# Side-chain replacements in a minibinder against a bacterial PilZ domain protein

A tryptophan on a β-strand was the most distinctive residue of the site addressed on this bacterial PilZ domain protein. Aliphatic side chains and several arginines shared the site with it. The binder was a helical protein of 94 residues. All structures and binding effects described here were calculated, and none was measured.

Target sequence: MIDRTAVGFINTRRANRIDWDRPVSIVSPVLVSGHSINVSATGILVSLPRDPFLQVGTRVALAIPHMDGHATLTVRGNVVRVEHSPDDVLVAINLA

Starting binder sequence: NLKKKVKLFKKMIDIMVKVLAKGEIKDPDLINLIANAILYLYALIKEDKKTKDPEKIMEMMIEYAKDFIKYLEKYEEAKELYKKLQKILDEILQ

Folding the sequences together gives this model.
């Protein structure tokens, strides 16, 4: 287990990650579009084309379009990690 | 058998999407709990279509749904949703 919630065991469900590539957008507090990398029961990793300047702990709303033809699904969570790479910025979000 | 169970999970998702769309649930933690369940179950269904091990993905969906539905029982605003989802889960498990 290499990832744990920094604030302890608020959500105790086991989470298995699955690779999942979908268009997604952060829509609060900033508007930045990118794509998902993977998802679990408690988290989602997204790739953004540029730095959103989000601090760890920031509450975000993430919009995911086209969930079986329905309107956009919005989920809310907190930023737990931001990793810069040459090609993108990876943002890990705890959805619990 | 697996196809029938996938259909039942899609029915769960549809019910949850409709419940959120009605706007009657006000507790923001409950709203987010339901939205996260929609997201994760949807992702697992899409993975089930392309995996080499569809029985493993089905097991993951069932175990998650058991935990999620049990957790829903704690919320008074989720009472009717809980009943509907538990009935579908019972059908999946038979």

The binder initially met the target mainly through its second helix, with L39, Y42 and A43 against the tryptophan, target W20. Each mutant was built on and compared with the reference, meaning the best design up to that point. Replacements always refer to the binder.

## V17I, N32D and F68K

With V17I, N32D and F68K, the predicted interaction was undisturbed. On helix 2, N32 had hydrogen-bonded to the backbone of target R76 and L95, whereas D32 formed salt bridges with target R59 and R76, perhaps an even trade. Position 17, on helix 1, moved from target H70 to H66, and position 68, on helix 3, made no lasting contact in either form. The starting design remained the reference.

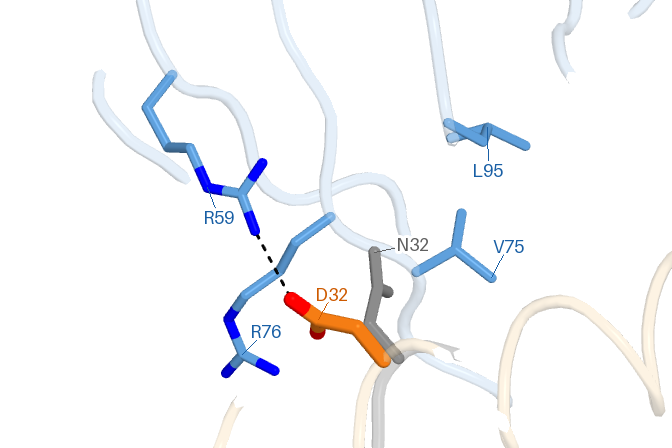
N32D near target R59, R76 and L95, with the old side chain gray, the new one orange and target residues blue. Throughout, dashed lines are the polar contacts of just the one model drawn; the description keeps to bonds found in a majority of the models.

## D29K, L33I, A37M and Y42H

The D29K/L33I/A37M/Y42H form was predicted to grip the target far less tightly and was dropped. Of these helix 2 positions, only 42 touched the target consistently. Y42 had rested on target W20, M67 and D68; H42 stayed against W20 and M67 and hydrogen-bonded to W20 and D68. These contacts did not explain the loss.

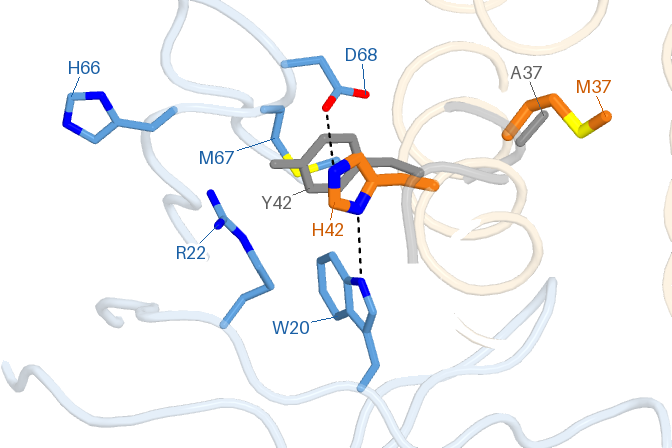
Y42H and A37M with target W20, R22, M67 and D68.

## L33I, A43V and I92V

In terms of predicted binding, L33I, A43V and I92V together were an improvement, and this mutant became the reference. A43 had reached only target W20, but the branched valine also met target I18 and V39, plausibly filling a hydrophobic space. I33 grazed target F9, and position 92, on helix 4, stayed clear of the interface. Binder Y42 also gained a hydrogen bond to target R22.

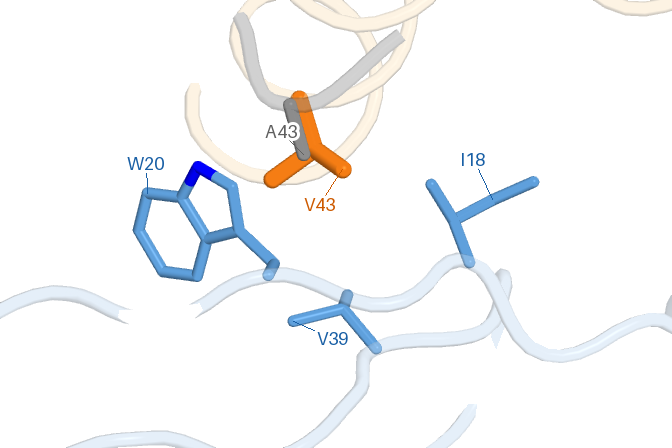
A43V among target I18, W20 and V39.

## N36H and Y40F

N36H and Y40F left the computed interaction about as strong as before, and the pair was not adopted. N36 had only brushed target V75 and L95; H36 lay against both and against target A6, and hydrogen-bonded to the backbone of R76 and L95. F40 added target V39 to the tyrosine's contacts with target S40 and A41. The extra contacts brought no evident benefit.

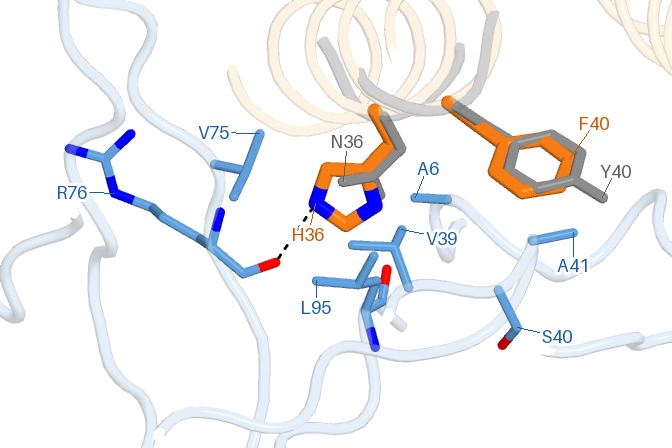
N36H and Y40F with target V39, S40, A41, V75, R76 and L95.

## N36L and Y64F

The N36L/Y64F form was expected to hold the target less tightly and was set aside. L36 leaned on target L95 but lacked the asparagine's light contact with V75, and binder L39 lost target V75 as well. On helix 3, F64 kept the tyrosine's contacts with target F9 and A41. Poorer packing around V75 may have contributed, although the missing hydroxyl at position 64 could also have mattered.

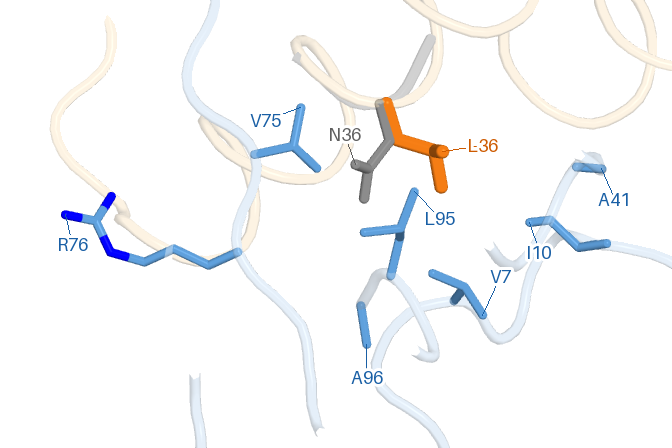
N36L beside target V75, R76 and L95.

## Y40F and Y42H

For modelled binding, Y40F with Y42H was an advance, and both were carried forward. F40 again reached target V39 as well as S40 and A41. H42 kept target W20 and M67 and exchanged the tyrosine's hydrogen bond to R22 for one to D68, whose carboxylate is a natural partner for an imidazole. Both replacements had appeared earlier in mutants that brought no gain, so their value seemed to depend on the accompanying residues.

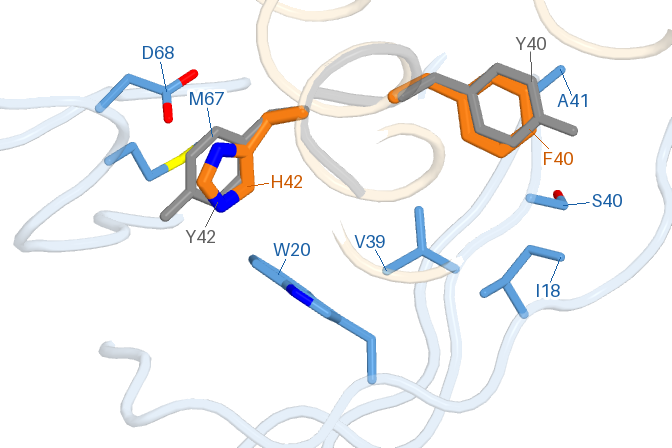
Y42H and Y40F with target W20, V39, S40, A41, M67 and D68.

## V17L and V43T

Due to V17L and V43T, the predicted interaction was severely undermined, and the reference stood. V17 had touched target H70, and V43 had nestled among target I18, W20 and V39. The mutant could not be placed reliably on the target, so its contacts were unknown. Threonine resembles valine in shape but might have buried a hydroxyl in nonpolar surroundings; an effect of L17 could not be excluded.

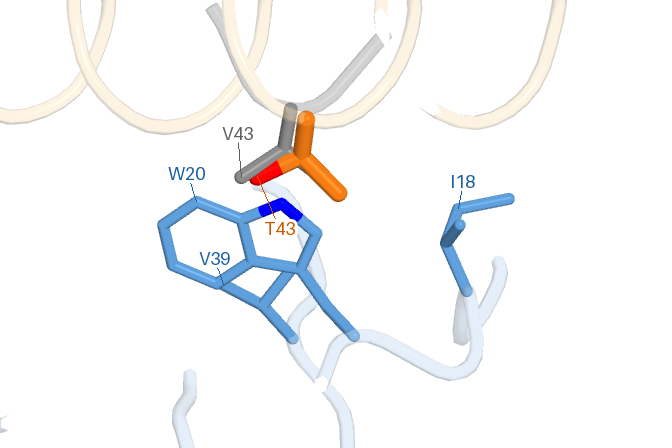
V43T with target I18, W20 and V39.

## N36V, K46E, E55K and F68Q

The N36V/K46E/E55K/F68Q form was predicted to grip the target more tightly and became the reference. V36 gave up the asparagine's hydrogen bond to the backbone of target L95 for nonpolar contact with V75 and L95. K46 had merely skimmed target D68, whereas E46 hydrogen-bonded to target W20 and formed a salt bridge with R22, suggesting that an acid suited this spot.

On helix 3, position 55 remained off the interface and Q68 lost the phenylalanine's contact with target F9. Binder H42 no longer rested on target W20. The gain could not be assigned to any single replacement.

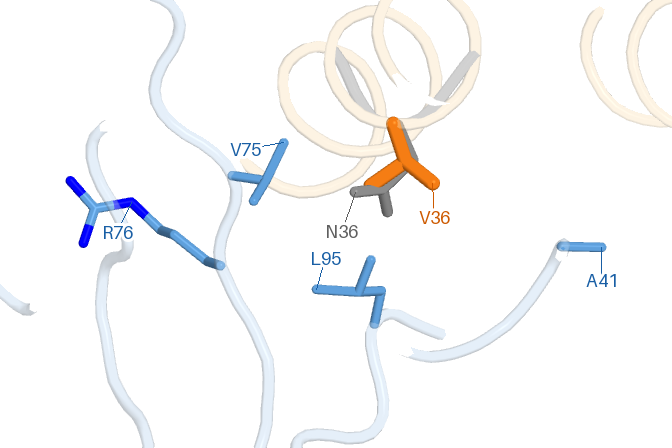
N36V next to target V75, R76 and L95.

## F40W, V43A and E63D

In computed binding, F40W, V43A and E63D amounted to neither a gain nor a loss and were not retained. W40 kept target V39, S40 and A41 and extended to I18. A43 withdrew from target I18 and V39, keeping only W20, and binder L44 also lost I18. The larger ring may have made up for the smaller neighbor. Position 63, on helix 3, had no stable partner on the target.

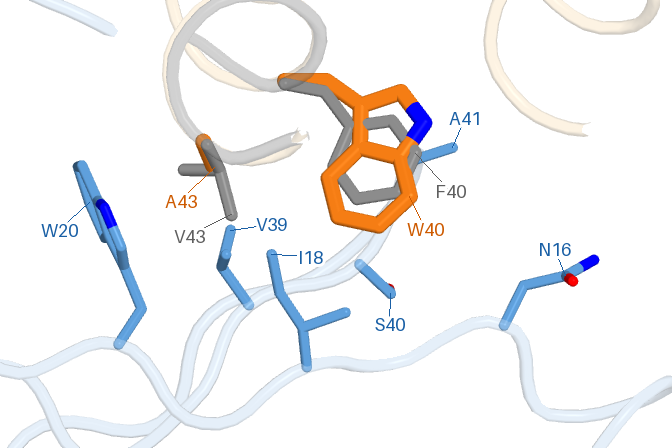
F40W and V43A with target I18, W20, V39, S40 and A41.

## A35L, L39F, F40L and L44F

With A35L, L39F, F40L and L44F, the modelled interaction was greatly weakened, and the mutant was discarded. Binder L39 had sat among target W20, I64, M67 and V75; F39 kept the first two but exchanged the others for L95. L40 held only target A41, losing V39 and S40. Position 35 still skirted target L73, T74 and V75, and position 44 still met I18. The altered packing at 39 and 40 was the likeliest cause.

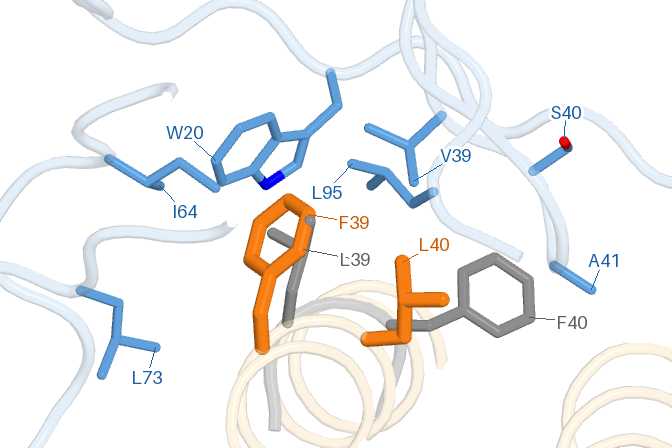
L39F and F40L with target W20, V39, S40, A41, I64 and L95.

## V36Q and F40V

The V36Q/F40V form was expected to grip the target less tightly and was not kept. Q36 stayed against target L95 and hydrogen-bonded to its backbone, but lost V75. V40 touched only target A41, apparently unable to span the surface that the ring had covered. One new hydrogen bond did not seem to repay the lost packing.

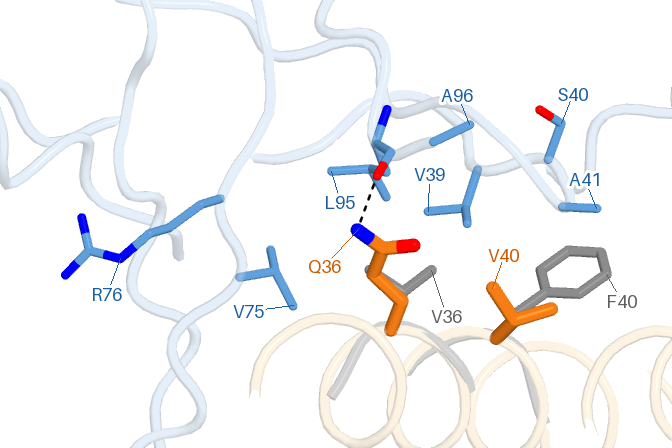
F40V and V36Q with target V39, S40, A41, V75 and L95.

## F40A, E46Q and M60F

In terms of predicted binding, F40A, E46Q and M60F were a long step backward, leaving the reference in place. A40 retained only target A41. The neutral Q46 kept the hydrogen bond to target W20 but could not form the salt bridge with R22. On helix 3, M60 had grazed target N16 and I18, whereas F60 lay on A41. The binder shifted, its L44 leaving target I18 and its Y64 leaving target A41. Losing both the ring and the charge probably loosened the fit.

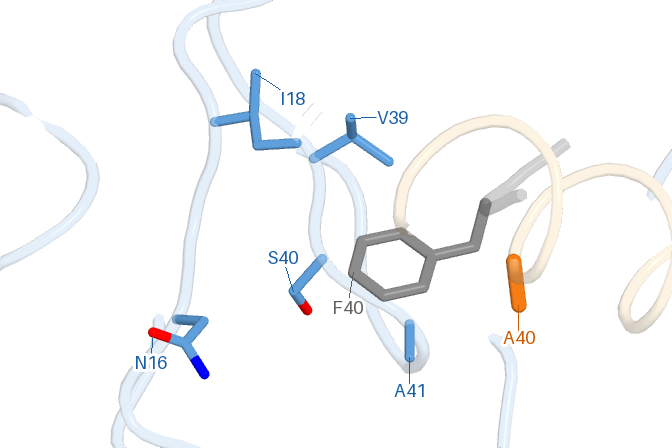
F40A with target I18, V39, S40 and A41.

## N32Y, L39S and E63N

Owing to N32Y, L39S and E63N, the computed interaction was badly impaired, and none was adopted. No dependable binding arrangement emerged. In the reference, N32 had hydrogen-bonded to the backbone of target R76, L39 had occupied the hydrophobic patch by target W20 and I64, and E63 had been off the interface. A small, polar serine would presumably have left that patch unfilled, and the bulky tyrosine may have crowded R76.

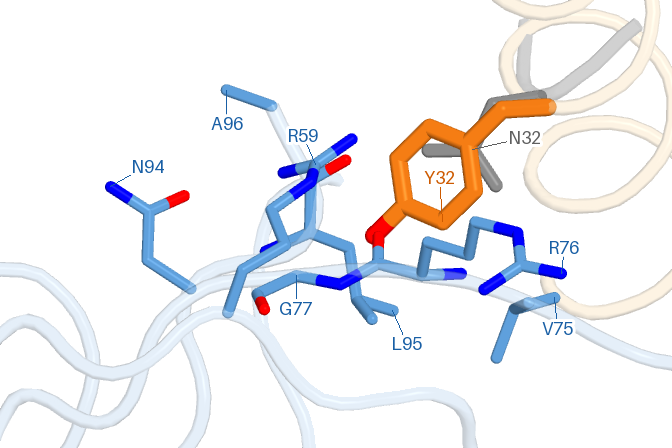
N32Y overlaid on the pose of the reference, near target R59, R76 and L95.

## A35V, E46D and M60E

The A35V/E46D/M60E form was predicted to hold the target much less tightly and was rejected. It docked differently: position 35 moved from the edge of target L73, T74 and V75 onto W20 and V39, while D46, without the glutamate's bonds to target W20 and R22, only brushed R59 and R76. E60 lost the methionine's faint contacts. Aspartate may have been too short to reach the original partners, but the rearrangement obscured individual effects.

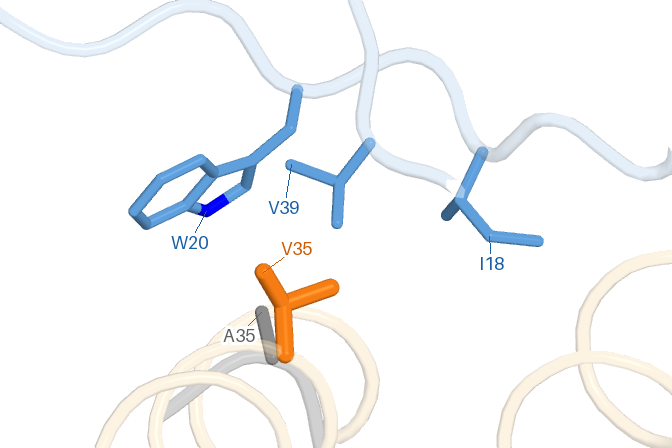
A35V with target I18, W20 and V39, the earlier binder being overlaid on the pose of the mutant.

## L39M and F40Q

For expected binding, L39M with F40Q was a large setback, and the reference was kept. M39 held target W20 and I64 but traded M67 and V75 for L73 and L95. Q40 hydrogen-bonded to the backbone of target S40 and A41, yet rested only on A41 and lost V39. Polar bonds appeared to be a poor substitute for the ring, though the flexible methionine may have shared responsibility.

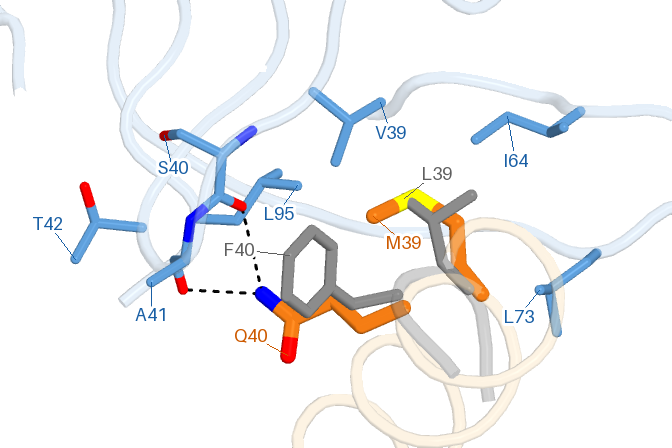
L39M and F40Q with target V39, S40, A41, I64, L73 and L95.

## I38S, F40L, V43I and L44R

Due to I38S, F40L, V43I and L44R, the predicted interaction was sharply undermined, and the mutant was not pursued. The binder shifted on the target. S38 lost the isoleucine's contact with target L73, which binder L39 picked up, and only grazed H66. L40 again held just target A41. I43 kept the valine's partners, and R44 still met target I18, although it brought a charge to a nonpolar contact. Reduced hydrophobic coverage was a plausible explanation.

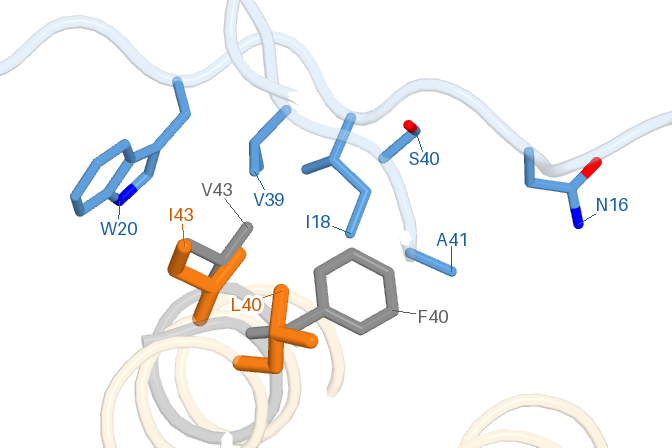
F40L and V43I with target I18, W20, V39, S40 and A41.

## A35K and F40W

The A35K/F40W form was computed to grip the target about as tightly as the reference, which was retained. Where A35 had made only glancing contact, K35 lay along target L73 and hydrogen-bonded to the backbone of T74. W40 again added target I18 to the phenylalanine's contacts. However, binder L39 lost target V75 and binder L44 lost I18, which may have offset these additions.

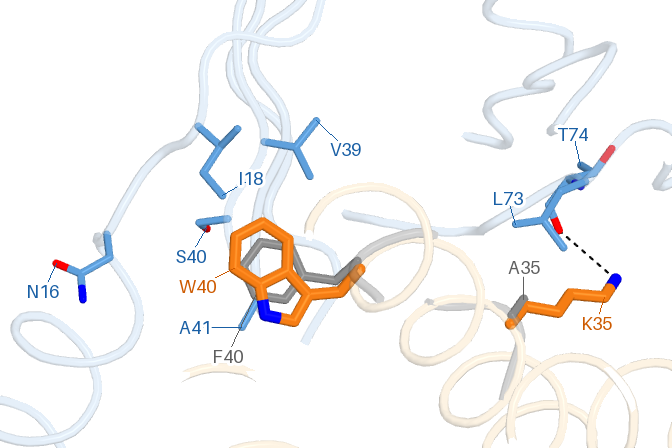
F40W and A35K with target I18, V39, S40, A41, L73 and T74.

## The final design and the preferences of the site

The best design overall carried L33I, N36V, Y40F, Y42H, A43V, K46E, E55K, F68Q and I92V. It was predicted to bind far better than the starting design, and its interface was modelled with confidence.

Final binder sequence: NLKKKVKLFKKMIDIMVKVLAKGEIKDPDLINIIAVAILFLHVLIEEDKKTKDPKKIMEMMIEYAKDQIKYLEKYEEAKELYKKLQKILDEVLQ

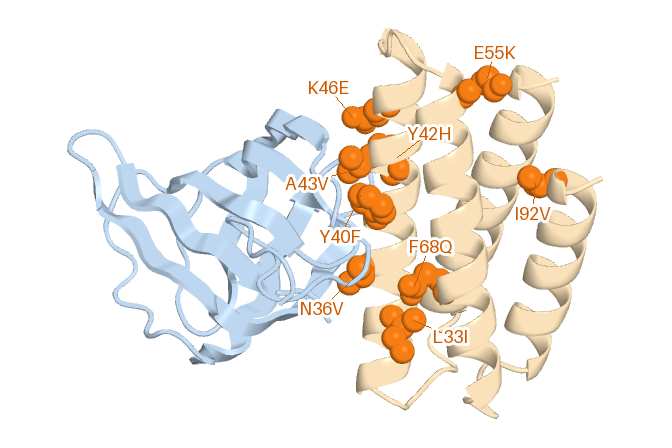
The final complex, with the target pale blue, the binder pale orange and side chains that differ from the start as orange spheres.

Helix 2 carried most of the interface, although the preferences were inferred from combined replacements. The predictions favored a hydrophobic center: leucine at binder position 39 against target W20, I64, M67 and V75, an aromatic ring at 40 over target V39, S40 and A41, and valine at 43 among target I18, W20 and V39. Around it, binder V36 covered target V75 and L95, I38 met target L73, L44 and E47 met target I18, and Y64 met target A41.

At the edges, the predictions favored glutamate at 46 for target W20 and R22, and accommodated histidine at 42 beside target M67 and asparagine or aspartate at 32 beside target R76. They argued against replacing L39, removing the ring at 40, placing a polar group at 38 or 43, and shortening or neutralizing E46. Added hydrogen bonds to the target backbone brought no predicted gain where hydrophobic packing was given up.